The target is a DUF4403 family protein from Seongchinamella.

Target sequence: MALLAGLCLTGAVYAAFTTTVPVSEQLAGDVAVSSFPVAVAVDEFKLLLTEPQVMFLDAERIGLGVRLQAYDHRPAEGIAVSETGRAMLSGRVAWDAGSREVVLHEPLLEQLVFDRENSVTRQFSGLLQAEWSQRVSKPIRSQLPPHPYLQPFRGNIADIRYDGRHISLVLVY

Starting nanobody, numbered sequentially along the chain: QVQLVESGGGLVQAEGSLRLSCLVSGDISNVNAIGWYRQAPGKQREFVARIHKWDFIIYADSVRGRFTISKDNSKKTLYLQMGSLQPEDTAVYYCRLRSDDEYWGQGTQVTVSS

Every structure and outcome here is a computed prediction, and none comes from a measurement.

The first step puts lysine in place of the binder's Arg50 and glutamine in place of its Phe56, both in CDR2, and is expected to weaken binding greatly. Arg50 forms a salt bridge with target Glu25 and a hydrogen bond to the backbone of target Phe56. The binder's own Phe56 lies on a target patch made of Met55, Gly65, Arg86, Ala87 and Met88. The variant cannot be placed reliably, so its contacts are unknown, and neither mutation can be blamed alone. The starting nanobody remains the working design.

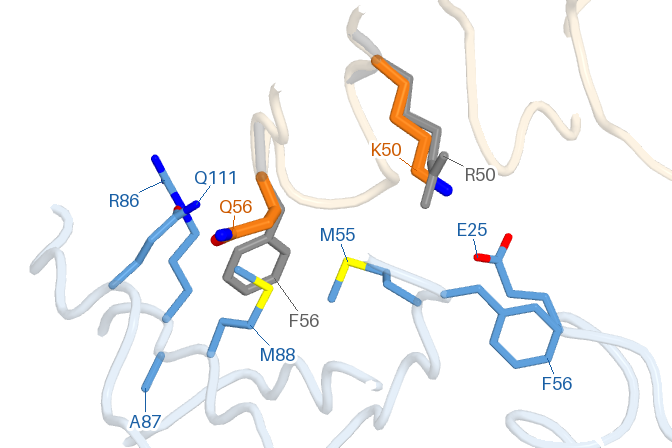
Lysine in place of Arg50 and glutamine in place of Phe56 are overlaid on the earlier pose, with old side chains gray, new ones orange, and target residues including Glu25, Met55 and Met88 blue. The close-ups each come from a single predicted structure, whose polar contacts are dashed; the description keeps to bonds found in a majority of the models.

Tryptophan in place of binder Phe56 may, by prediction, render the nanobody far more potent at binding the target. The larger ring covers the same patch, reaches target Gln111 and hydrogen-bonds to target Gln53, which a phenylalanine side chain cannot do. The pose also shifts: binder Arg50 lets go of its partners and Asn32 loses a hydrogen bond to target Gln26, while binder Ile58 meets target Met88 and binder Arg98 bonds to the backbone of target Phe56. Trp56 enters the working design.

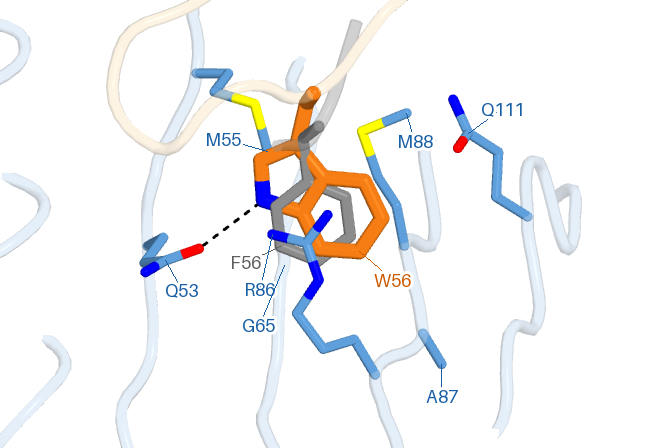
Tryptophan in place of Phe56 is shown with target Gln53, Met55, Met88 and Gln111.

Introducing phenylalanine in place of Trp56, with aspartate in place of Glu102 in CDR3, is predicted to lower binding. Position 56 loses its contacts with target Gln53 and Gln111, and Arg50 returns to its original partners. Glu102 only grazes target Arg165, and the shorter aspartate holds no lasting contact. Given the previous step, the smaller ring is the likelier cause. Neither mutation is kept.

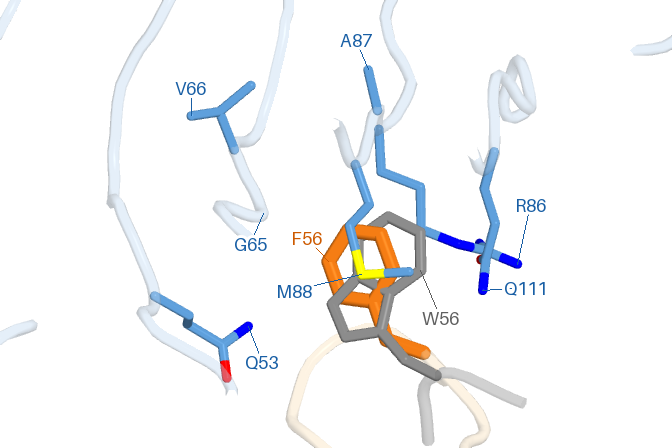
Phenylalanine in place of Trp56 is shown with target Gln53, Arg86, Met88 and Gln111.

Glycine in place of Trp54 in CDR2, together with threonine in place of Ser99 in CDR3, is expected to improve binding. Trp54 rests against target Gln53 and Met55, but its hydrogen bond to target Arg86 comes from the backbone, so glycine retains it. Binder Lys53 gains a backbone bond to target Gln53, although Trp56 slips off target Gln111. Neither residue at 99 engages the target steadily. Shedding the bulky ring may let the loop settle better, but the mutations are not tested separately. Both are carried forward.

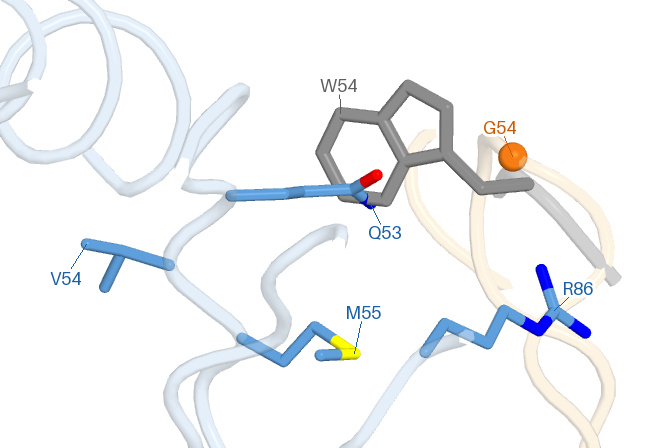
Glycine in place of Trp54 is shown with target Gln53, Val54, Met55 and Arg86.

Methionine in place of Ile58 in CDR2 may make the binder more potent than the working design in predicted binding. Isoleucine touches target Met88, and methionine keeps that contact while extending to target Leu57 and Glu110. Its longer, unbranched, flexible side chain probably follows this largely hydrophobic surface more closely. Met58 joins Gly54, Trp56 and Thr99 in the working design.

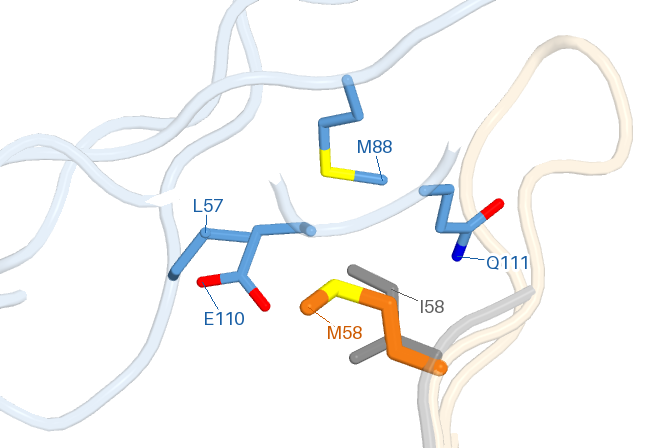
Methionine in place of Ile58 is shown with target Leu57, Met88, Glu110 and Gln111.

Introducing phenylalanine in place of Gly54 will, as modelled, lower binding. The backbone bond to target Arg86 survives, the ring leans on target Gln53, and some packing appears elsewhere. However, binder Lys53 and Asp55 lose their backbone bonds to target Gln53 and Arg86, respectively. Bulk here seems to cost more in backbone pairing than it returns in packing, which also fits the earlier removal of tryptophan. Glycine stays.

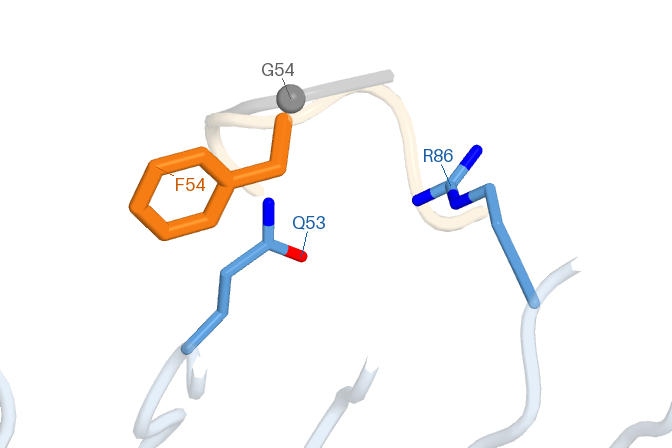
Phenylalanine in place of Gly54 is shown with target Gln53 and Arg86.

Phenylalanine in place of Trp56, now on its own, is expected to weaken binding greatly. The ring still covers the patch and even touches target Val66 and Gln53, but the hydrogen bond to Gln53 is gone. Farther away, target Asp58 loses contacts that the working design has by now acquired: a salt bridge with binder Arg50, and a hydrogen bond and packing with framework Tyr37. Tryptophan may therefore help position the whole binder, and it is retained.

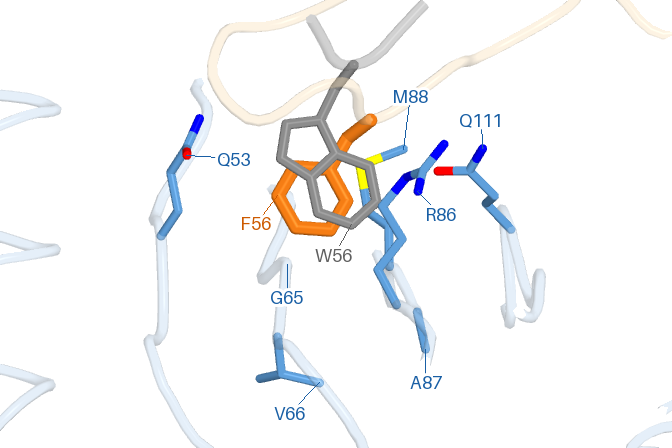
Phenylalanine in place of Trp56 is shown with target Gln53, Gly65, Val66 and Met88.

Asparagine in place of Asp100 in CDR3 may leave the binder about as potent as the working design in computed binding. Either residue merely brushes target Ser24 and His166, so the negative charge probably contributes little at this edge of the interface. The mutation is not adopted.

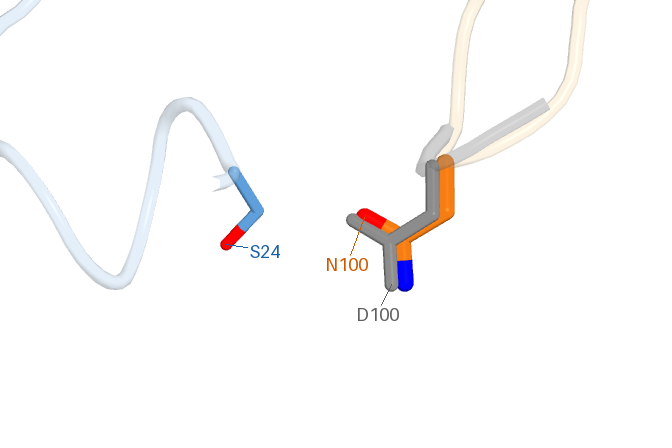
Asparagine in place of Asp100 is shown with target Ser24.

Introducing serine in place of Lys53 and phenylalanine in place of Trp56, both in CDR2, is predicted to lower binding sharply. Serine keeps the backbone bond to target Gln53 and trades lysine's hydrogen bond with target Gln26 for another with Gln53. Phenylalanine again lacks tryptophan's hydrogen bond, and binder Tyr37 again leaves target Asp58. Since phenylalanine alone produces a large loss, it could account for this one. The working design is unchanged.

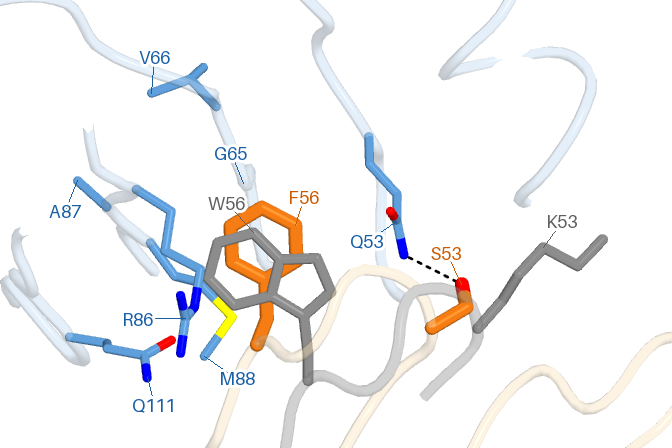
Serine in place of Lys53 and phenylalanine in place of Trp56 are shown with target Gln53, Arg86 and Met88.

Proline in place of Gly54, with isoleucine in place of Met58, is expected to weaken binding greatly. No dependable pose emerges, so contacts cannot explain the result. Proline has no backbone NH and restricts the loop's shape, which could disturb the pairing with target Arg86. Isoleucine has already fared worse than methionine, which spans target Leu57, Met88 and Glu110. Either mutation may contribute, and both are dropped.

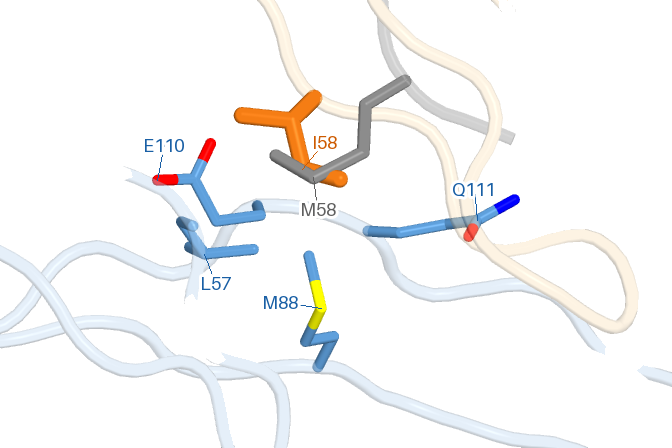
Isoleucine in place of Met58 is shown with target Leu57, Met88, Glu110 and Gln111.

Arginine in place of His52 in CDR2 may, by prediction, render the binder far less potent than the working design. Histidine sits against target Met55, which also supports binder Trp56. A long, charged side chain plausibly fits poorly at this hydrophobic spot, but the variant's placement is too uncertain to show what arginine does. His52 remains.

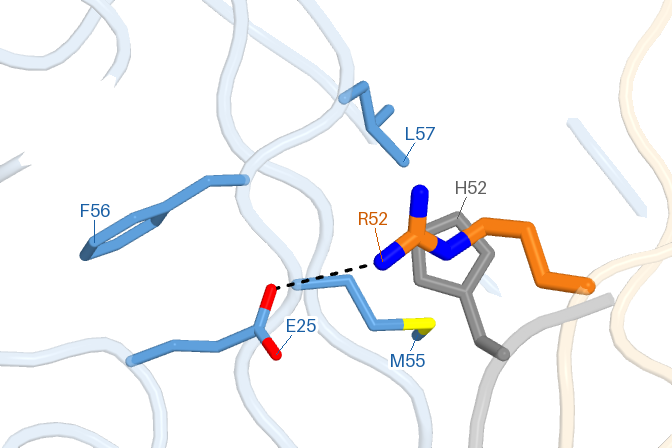
Arginine in place of His52 is shown with target Glu25, Met55, Phe56 and Leu57.

Introducing isoleucine in place of Asn32 in CDR1 and phenylalanine in place of Glu102 will, as modelled, lower binding by a wide margin. Asn32 lies against target Glu25, which isoleucine scarcely reaches. Glu102 now forms a salt bridge with target Arg165, whereas the uncharged phenylalanine finds no stable partner. Binder Tyr37 and Arg50 also part from target Asp58. The lost polar contacts are a reasonable explanation, though each mutation's share is unknown. Neither is kept.

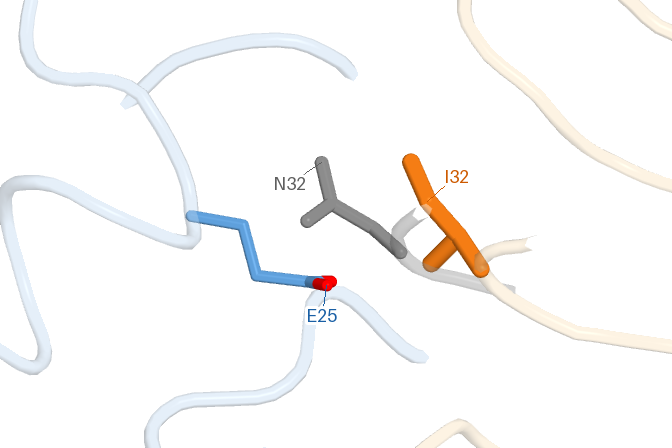
Isoleucine in place of Asn32 is shown with target Glu25.

Asparagine in place of Arg98 in CDR3 is expected to weaken binding. Arginine pairs its charge with target Glu25, lies against target Phe56 and hydrogen-bonds to that residue's backbone. Asparagine, short and neutral, sustains none of this, and binder Tyr37 and Arg50 again release target Asp58. New hydrogen bonds to target Leu57 and Arg165 from elsewhere in the binder apparently do not compensate. Arg98 stays.

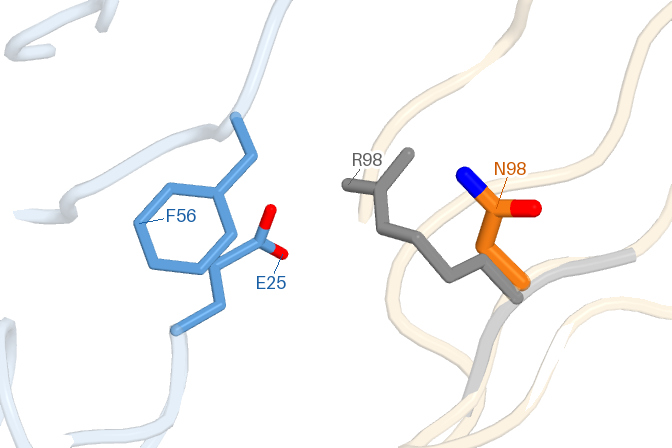
Asparagine in place of Arg98 is shown with target Glu25 and Phe56.

Serine in place of Lys53, this time alone, may leave the binder about equally potent in predicted binding. The backbone bond to target Gln53 persists, while the side chain switches its hydrogen bond from target Gln26 to Gln53. The exchange looks even, which points to phenylalanine as the main problem in the earlier step that combines them. The working design keeps lysine.

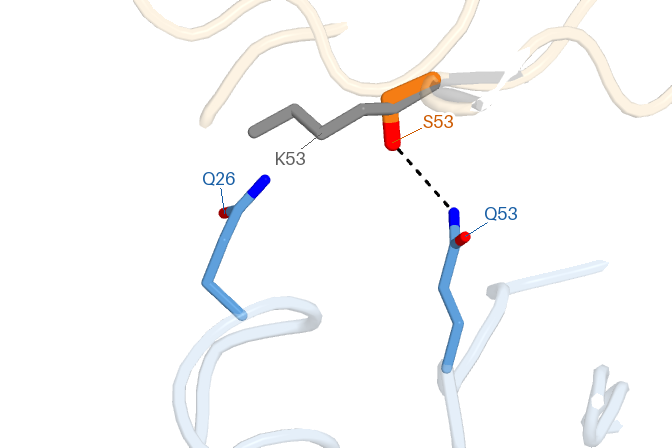
Serine in place of Lys53 is shown with target Gln26 and Gln53.

Introducing serine in place of Met58 is predicted to lower binding steeply. Serine still touches target Glu110 but falls short of target Leu57 and Met88. Binder Asn32 and Tyr37 also lose hold of target Glu25 and Asp58, despite some new contacts nearby. Taken with the isoleucine result, this suggests that position 58 needs both reach and hydrophobic character. Methionine is retained.

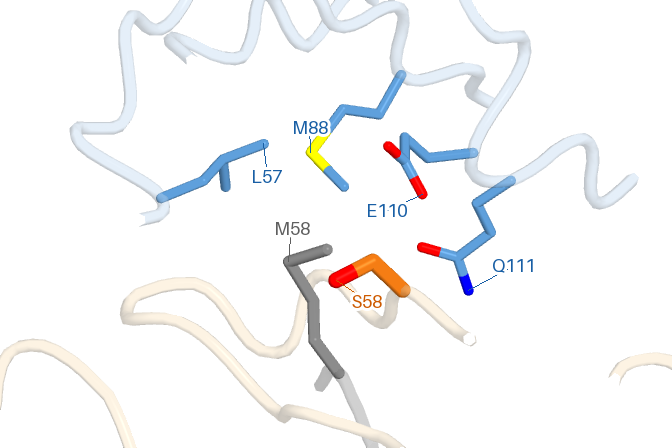
Serine in place of Met58 is shown with target Leu57, Met88, Glu110 and Gln111.

Valine in place of Arg50 is expected to weaken binding greatly. The salt bridge to target Asp58 disappears, and the small nonpolar valine makes no lasting contact. Binder Tyr37 also comes away from that aspartate, and binder Glu102 loses its bridge to target Arg165. Arginine thus appears to support a wider polar network, and the mutation is discarded.

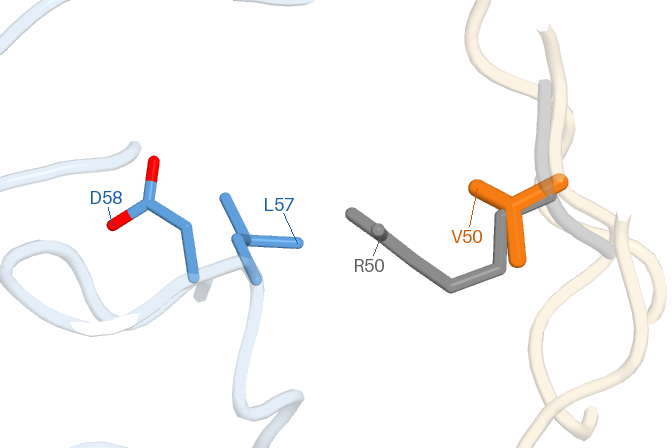
Valine in place of Arg50 is shown with target Leu57 and Asp58.

The best design overall is the working design from the fifth step, with glycine in place of Trp54, tryptophan in place of Phe56, methionine in place of Ile58 and threonine in place of Ser99. It is predicted to bind far better than the starting nanobody, and its interface is modelled with confidence.

Final sequence: QVQLVESGGGLVQAEGSLRLSCLVSGDISNVNAIGWYRQAPGKQREFVARIHKGDWIMYADSVRGRFTISKDNSKKTLYLQMGSLQPEDTAVYYCRLRTDDEYWGQGTQVTVSS

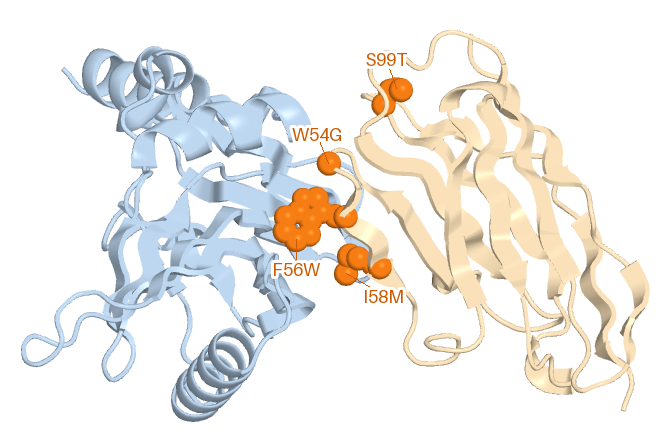
The whole final complex is shown with the target pale blue, the binder pale orange and the side chains that differ from the start as orange spheres.

The predictions favor a binder whose CDR2 carries the interface. Position 56 does best with tryptophan, which covers the target patch around Met55 and Met88 while hydrogen-bonding to target Gln53. Position 58 suits a long, flexible hydrophobic side chain that reaches target Leu57 and Met88. Glycine at 54 seems to let the loop's backbone pair with target Gln53 and Arg86, and histidine at 52 fits against target Met55.

Around this core, the predictions favor complementary charges: binder Arg50, assisted by Tyr37, facing target Asp58, and binder Arg98 facing target Glu25. Binder Glu102 facing target Arg165 probably helps too, although it is never changed alone. Position 53 tolerates serine, position 100 tolerates asparagine, and Thr99 has no demonstrated role of its own. The changes to avoid are a smaller ring at 56, a short or polar side chain at 58, bulky rings and possibly proline at 54, arginine at 52, and short neutral replacements for the arginines at 50 and 98.